# Reading the interface between a minibinder and a DUF559 protein

Target, a DUF559 domain-containing protein from unclassified Planctomycetota: MIKLLEQYLGSINESIYNKKRPRAEGTELITSVIQTFAKENQFGFEREVFLGLTRKTNDYKGLIDIIIIKPDGTRYAIEIDSSNKKWSLEKLIHAHNIGYVPVWIRWHTKIKIEIPKHINLINLIKGK

Starting minibinder, 63 residues: NPDRDRKIRSLERTARIVRRAIAQLEREMAEAGGNASEADVRLLAALKYHLRQTEEEVRELRQ

A model of the two together, with the target as the first chain:
């Protein structure tokens, strides 16, 4: 699944770096493509899903950007970031610990933090 | 329900962003004189599907 999704995202990758498009739209463009990918493969698709991680007394509920559910019951937790958000990795570690396949989709800025080995990376950063 | 209200606000924000993205892409494709790339055609379809799903989810949450 992850390799297929990476290839799918790569085929339209140039659109997310269109200079006329505000960067705030990038996550929604990527999300739109993932939703279409899920539809085409008959996968379940959910967004902004609480998986039980509340970090502090500040009532921060950790919402996962996207959940994909394959017909065999395999569940993927996907975070999409344009920056080095440690909180996203914490949510993905939690998702892994409760049986999800964790996926981090990075774009725009270079990765400058360590990625835990069980987190699958889809790197859309243009670095050539 | 504050969780429902927060999700509605998030989805409405998504819908506004996606509408702007659709409008911009449609302008760019029109400026290409009908020679829009296959990638742009697919992206436009994906954005429209995403918008429809987002709007439907808001409607379901409100009722």
């Amino acid at each position: 699944m992850i390799k297929l999704l990476e290839q799918y995202l790569g085929s339209i990758n140039e659109s997310i770096y269109n200079k006329k498009r505000p960067r705030a739209e990038g996550t929604e463009l990527i999300t739109s493509v993932i939703q279409t990918f899920a539809k085409e493969n008959q996968f379940g698709f959910e967004r902004e899903v609480f998986l039980g991680l509340t970090r502090k007394t500040n009532d921060y509920k950790g919402l996962i950007d996207i959940i994909i559910i394959k017909p065999d019951g395999t569940r993927y937790a996907i975070e999409i970031d344009s920056s080095n958000k440690k909180w996203s990795l914490e949510k993905l570690i939690h998702a892994h610990n409760i049986g999800y396949v964790p996926v981090w989709i990075r774009w725009h800025t270079k990765i400058k933090i360590e990625i835990p080995k069980h987190i699958n990376l889809i790197n859309l950063i243009k670095g050539k | 329900n504050p969780d429902r209200d927060r999700k509605i606000r998030s989805l409405e924000r998504t819908a506004r962003i996606v509408r702007r993205a659709i409008a911009q892409l449609e302008r760019e494709m029109a400026e290409a004189g009908g020679n829009a790339s296959e990638a742009d055609v697919r992206l436009l379809a994906a954005l429209k599907y995403h918008l429809r799903q987002t709007e439907e989810e808001v409607r379901e949450l409100r009722q």

Two binder helices meet a largely helical site running from target E25 to K39, with further contacts to the target's loop residue N18, strand residue R47 and K61. Both chains have an E28, so watch which is meant.

All structures and binding changes here are computed predictions, not measurements. Each trial mutates the current lead, initially the starting design, and is compared with it.

## 1. Y49R

Q: Does Y49R make the predicted binder–target association less stable?

A: Yes, much less stable. On binder helix 2, Y49 lies against target Q35 and K39, whereas arginine only grazes target T36. The ring probably supplies packing that a flexible, positive side chain cannot match beside a lysine.

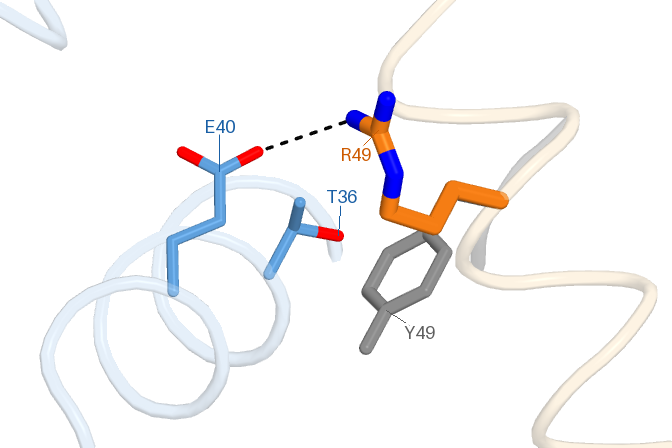
Y49R near target T36 and E40, with the old binder laid onto the new pose (old side chain gray, new orange, target residues blue). These views use one predicted model apiece and draw its polar contacts as dashes; some don't hold up in repeat predictions, and the text doesn't count them.

## 2. A46L/Q53V

Q: Would A46L/Q53V be a gain or a loss for predicted binding?

A: A large loss. On helix 2, A46 sits against target S32, while leucine meets T36 instead. Valine gives up most of Q53's contact with target Q35. Crowding at 46 or shorter reach at 53 could be responsible.

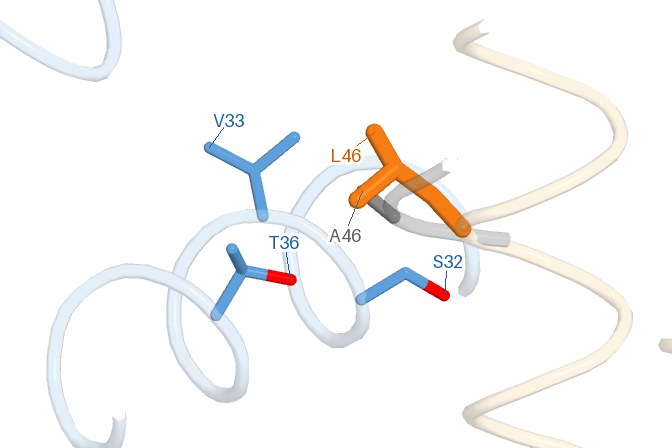
A46L with target S32, V33 and T36.

## 3. H50Y/R52E

Q: Does H50Y/R52E hurt or help modelled binding?

A: It helps, and both helix 2 mutations enter the current lead. H50 hydrogen-bonds to target E28 and Q35. Tyrosine bonds to target E28 and R47 and rests against both, while keeping contact with T31 and S32. Binder T14 loses its hydrogen bond to target E28.

Position 52 has no consistent target contact before or after, so the longer reach of tyrosine is the likelier cause, though it is not tested alone.

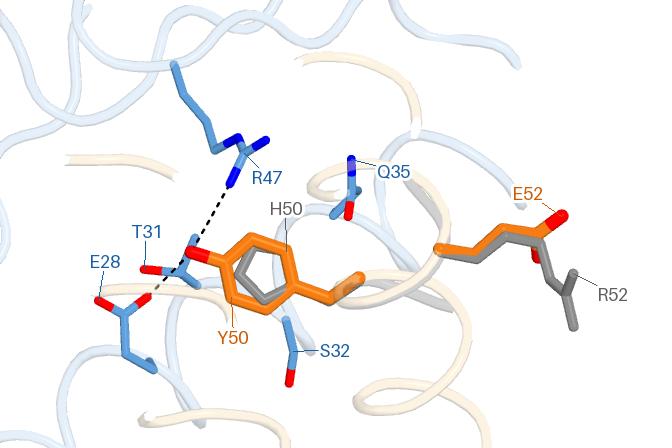
H50Y/R52E with target E28, T31, S32, Q35 and R47.

## 4. Q24L

Q: If Q24L goes into the binder, is the predicted complex more or less stable?

A: More stable, and Q24L is carried forward. On helix 1, glutamine only brushes target loop residues K20 and R21. Leucine nestles against both, and the backbone of binder A21 gains a hydrogen bond to target R21. Lysine and arginine have long hydrocarbon stems, which plausibly suit a nonpolar neighbor.

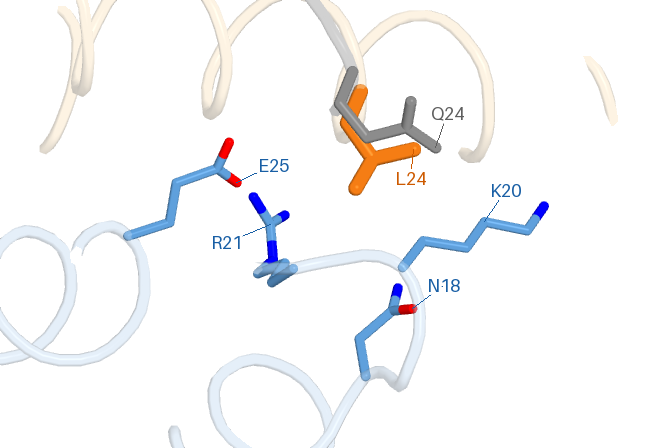
Q24L with target N18, K20, R21 and E25.

## 5. L11Y/R20M/E28D

Q: Is L11Y/R20M/E28D expected to destabilize the association?

A: Yes, greatly, and the binder can no longer be placed reliably. On helix 1 of the current lead, L11 hardly reaches target R47, R20 forms a salt bridge with target E25, and E28 hydrogen-bonds to target N18. Methionine removes a charge, aspartate shortens a reach and tyrosine adds bulk; any could contribute.

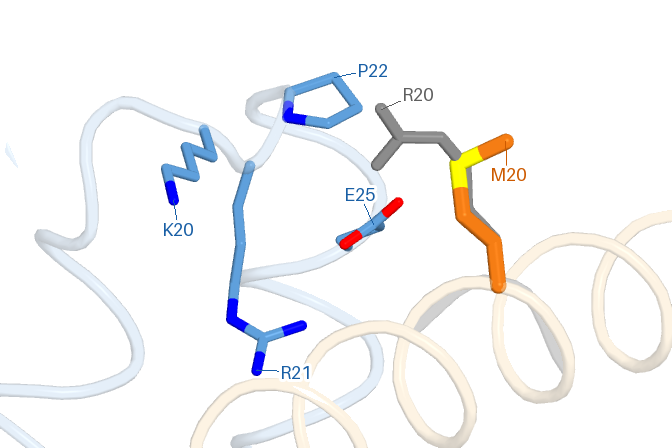
R20M near target P22 and E25, with the variant laid onto the earlier pose.

## 6. R20K/Y50L

Q: Would R20K/Y50L be a gain or a loss for computed binding?

A: A large loss, leaving the binding arrangement uncertain. Lysine keeps the charge that R20 offers target E25 but changes its geometry. Leucine lacks the ring and hydroxyl that Y50 presents to target E28 and R47. That looks the harsher change, but their effects cannot be separated.

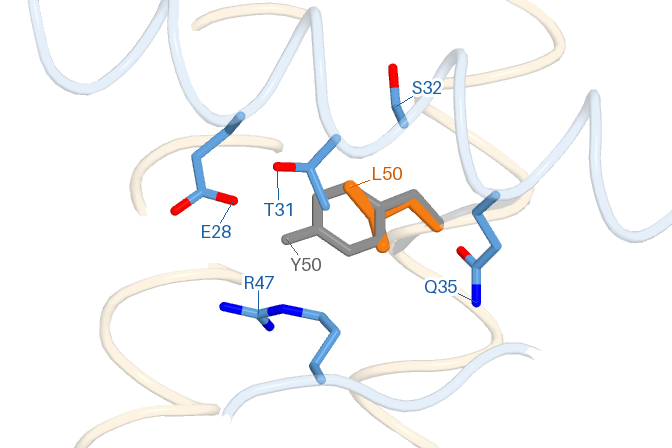
Y50L near target E28, S32 and R47, with the variant laid onto the earlier pose.

## 7. L24Y

Q: Does L24Y hurt or help predicted binding?

A: It hurts. Tyrosine keeps leucine's contact with target R21 but not K20. Two hydrogen bonds also disappear, from the binder's A21 backbone to target R21 and from binder E28 to target N18. The larger ring may keep the helix from settling against this loop.

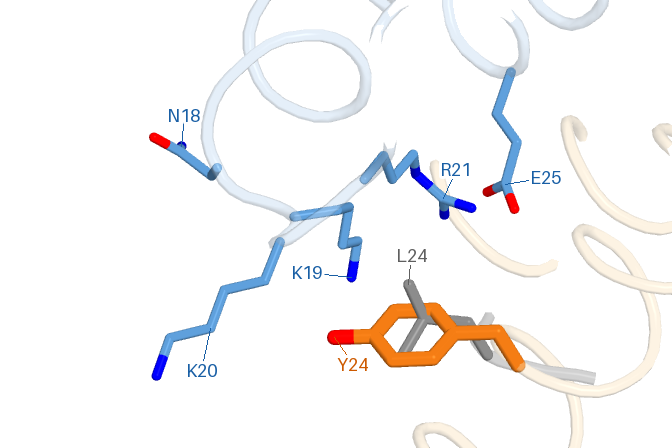
L24Y with target N18, K20 and R21.

## 8. V18A

Q: With V18A in the binder, is the modelled complex more or less stable?

A: Less stable. V18 on helix 1 leans on target E28, while alanine makes no lasting contact. A lone methyl group seems too short to span the gap.

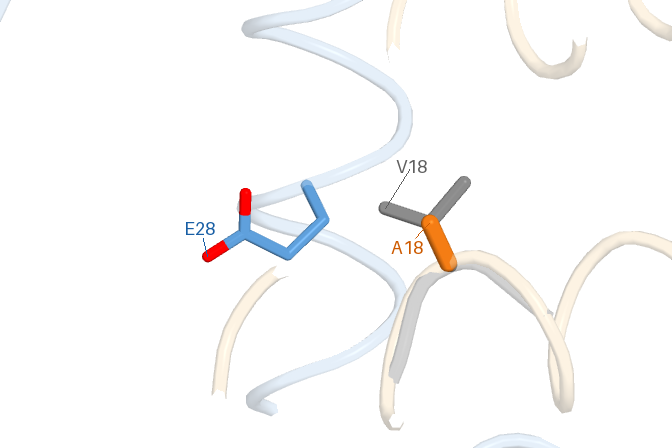
V18A with target E28.

## 9. L43M

Q: Does L43M make the predicted association less stable?

A: Yes. L43 on helix 2 sits against target L29, and methionine reaches target I12 and V33 as well, so the contacts do not explain the loss. One possibility is the cost of holding a more flexible side chain still.

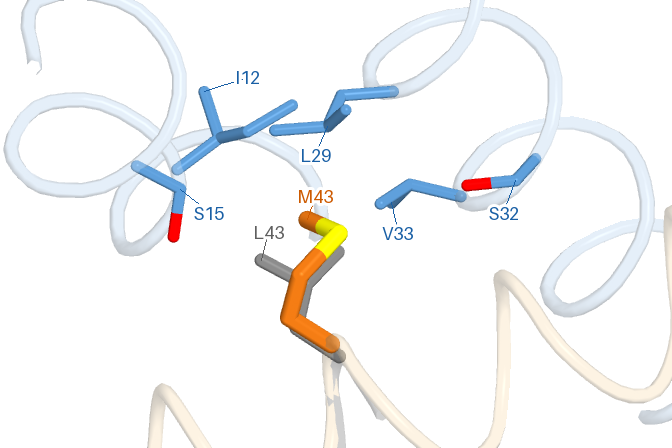
L43M with target I12, L29 and V33.

## 10. I17L/R42F/A46S

Q: Would I17L/R42F/A46S be a gain or a loss for modelled binding?

A: A gain, and all three join the current lead. On helix 1, L17 touches target A24, E25 and E28, as isoleucine does. On helix 2, R42 has no regular partner, whereas phenylalanine fits against target Y8, V33 and T36. S46 keeps alanine's contact with target S32 and adds a hydrogen bond to T36. Binder L43 also gains contact with target I12.

Covering a largely nonpolar patch and pairing a small hydroxyl may both help, but no mutation can be credited alone.

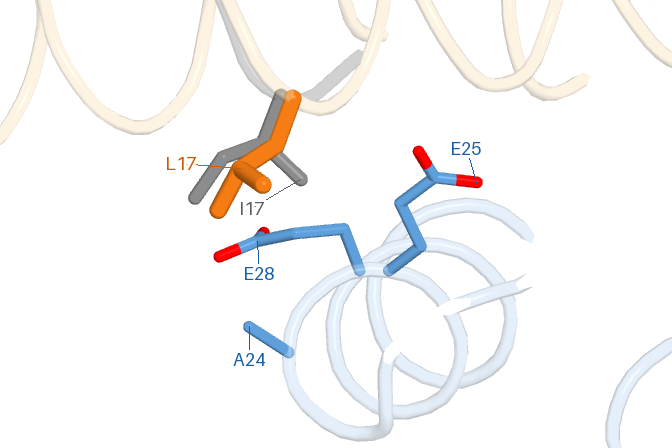
I17L with target A24, E25 and E28.

## 11. E28P

Q: Is E28P in the binder expected to hurt or help binding?

A: It hurts badly, and the prediction finds no dependable placement. In the current lead, binder E28 hydrogen-bonds to target N18 and forms a salt bridge with target K20. Proline's side chain can do neither, and it may also distort helix 1.

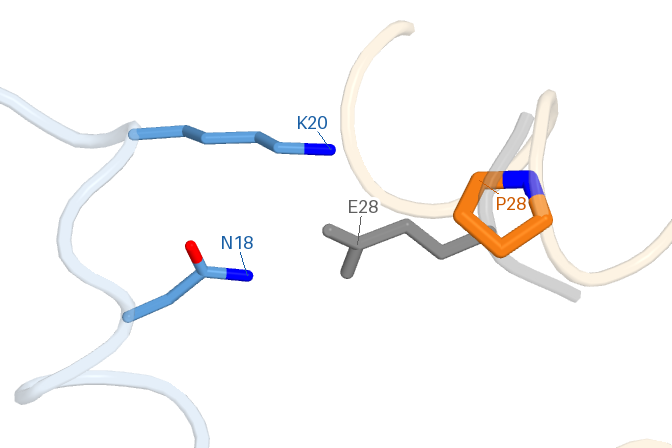
E28P near target N18 and K20, with the variant laid onto the earlier pose.

## 12. L25V

Q: If L25V goes in, is the computed complex more or less stable?

A: About equally stable, so L25 stays. Either side chain only skims target R21 from helix 1, which suggests there is little to lose by shortening it.

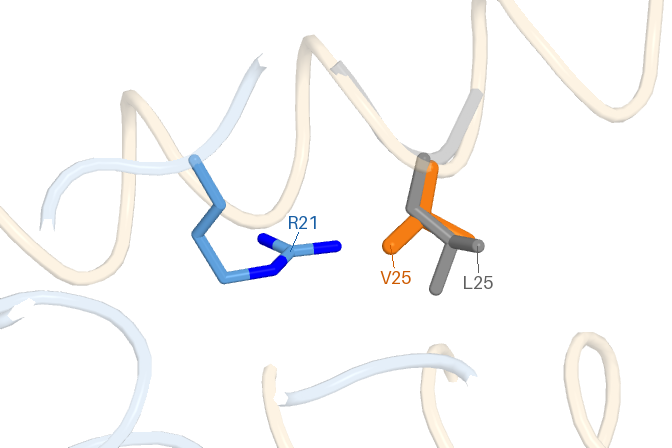
L25V with target R21.

## 13. E28G

Q: Does E28G in the binder weaken the predicted association?

A: Yes, severely, and the binder's position becomes uncertain. Glycine has no side chain to offer target N18 and K20. The matching result with proline points to the lost carboxylate, although both replacements can also destabilize a helix.

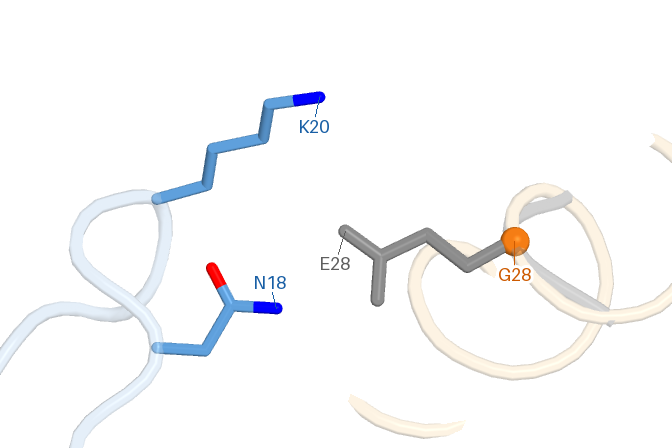
E28G near target N18 and K20, with the variant laid onto the earlier pose.

## 14. L11M/F42I/Y50F

Q: Would L11M/F42I/Y50F be a gain or a loss for predicted binding?

A: A large loss, and the binder shifts on the target. Position 11 stays marginal, brushing target S15 instead of R47. I42 loses the ring's contacts with target Y8, V33 and T36. F50, lacking the hydroxyl that bonds to target E28 and R47, lies against L29 instead. Binder R20 and A21 also stop packing against target E25, and binder L43 leaves target I12.

The changes at 42 and 50 are the likeliest causes, though neither is isolated.

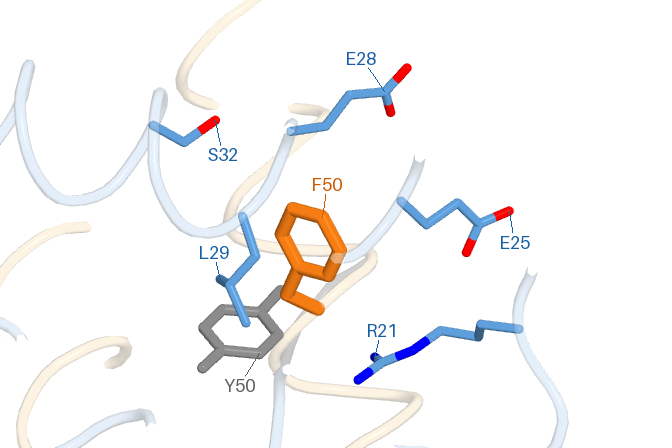
Y50F near target E28, L29 and S32, with the old binder laid onto the new pose.

## 15. L47M

Q: Does L47M hurt or help computed binding?

A: Neither, and L47 stays. On helix 2, leucine contacts target L29 and S32, while methionine keeps only L29. Binder T14 regains its hydrogen bond to target E28, perhaps offsetting the lost packing.

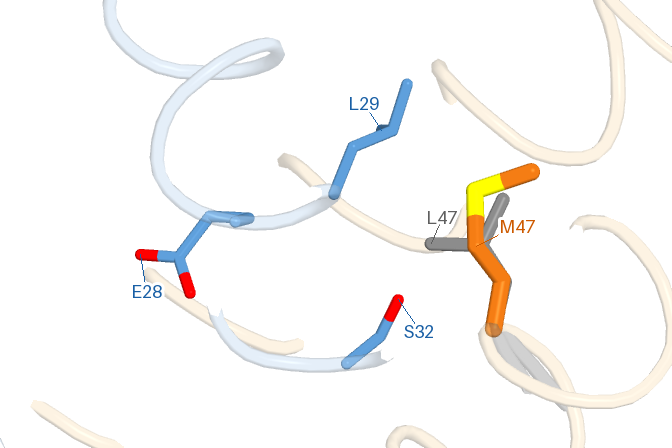
L47M with target E28, L29 and S32.

## 16. R20V/F42Y/S46H

Q: With R20V/F42Y/S46H in the binder, is the predicted complex more or less stable?

A: Far less stable, with no trustworthy bound arrangement. Valine cannot keep R20's salt bridge to target E25. Tyrosine adds a hydroxyl where F42 meets target Y8, V33 and T36, and histidine adds bulk where S46 meets target S32 and T36. Lost charge, misplaced polarity and crowding are all possible causes.

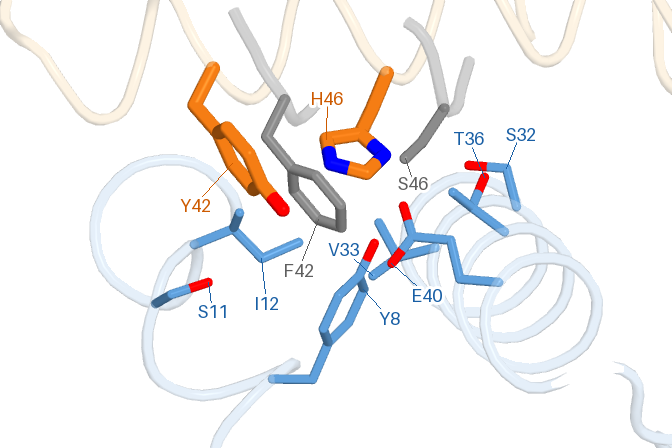
F42Y/S46H with target Y8, S32, V33 and T36.

## 17. L17Y

Q: Does L17Y make the modelled association less stable?

A: No, stability is about the same, and L17 stays. Tyrosine keeps contact with target A24 and E25 and trades E28 for P22, while binder T14 regains its hydrogen bond to target E28. This helix 1 position appears to have room for different shapes.

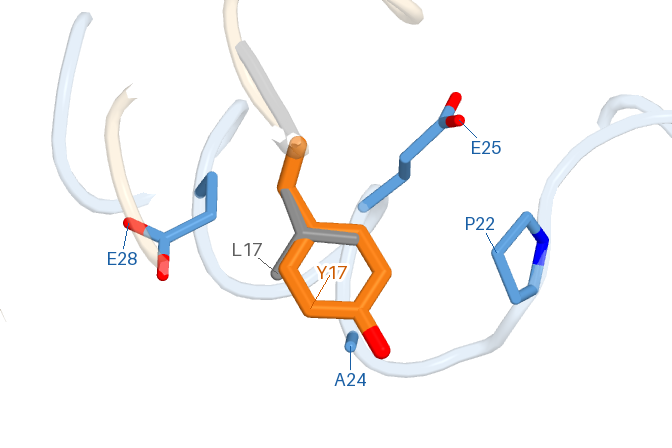
L17Y with target P22, A24, E25 and E28.

## The final design and what this target wants

The best design carries I17L/Q24L/R42F/A46S/H50Y/R52E. It is predicted to bind far better than the start, with a confidently modelled interface.

Final sequence: NPDRDRKIRSLERTARLVRRAIALLEREMAEAGGNASEADVFLLASLKYYLEQTEEEVRELRQ

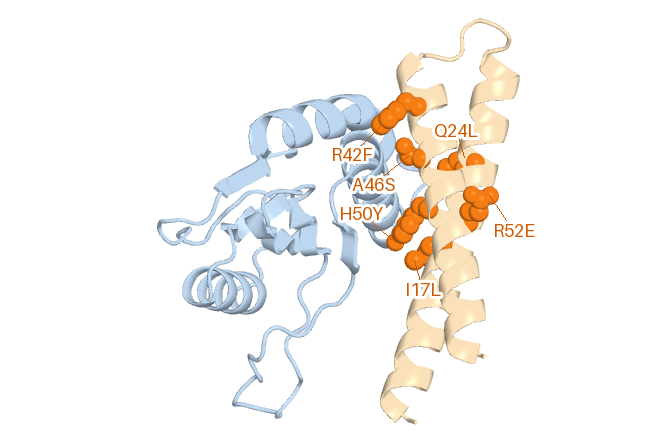
The final complex, with the target pale blue, the binder pale orange and side chains that differ from the start as orange spheres.

On binder helix 1, the predictions favor glutamate at 28 for target N18 and K20, leucine at 24 against target K20 and R21, and valine over alanine at 18 against target E28. Arginine at 20 pairs with target E25, though it is only ever replaced alongside other mutations.

On helix 2, they favor tyrosine at 49 along target Q35 and K39, and leucine over methionine at 43 against target I12 and L29. Combined mutations also suggest tyrosine at 50 to link target E28 and R47, phenylalanine at 42 over target Y8, V33 and T36, and a small residue such as serine at 46 beside target S32 and T36.

Binder positions 17, 25 and 47 tolerate the replacements tried. For predicted binding, avoid proline or glycine at 28, arginine at 49 and tyrosine at 24, and be wary of adding bulk at 46 or removing the hydrogen-bonding group at 50.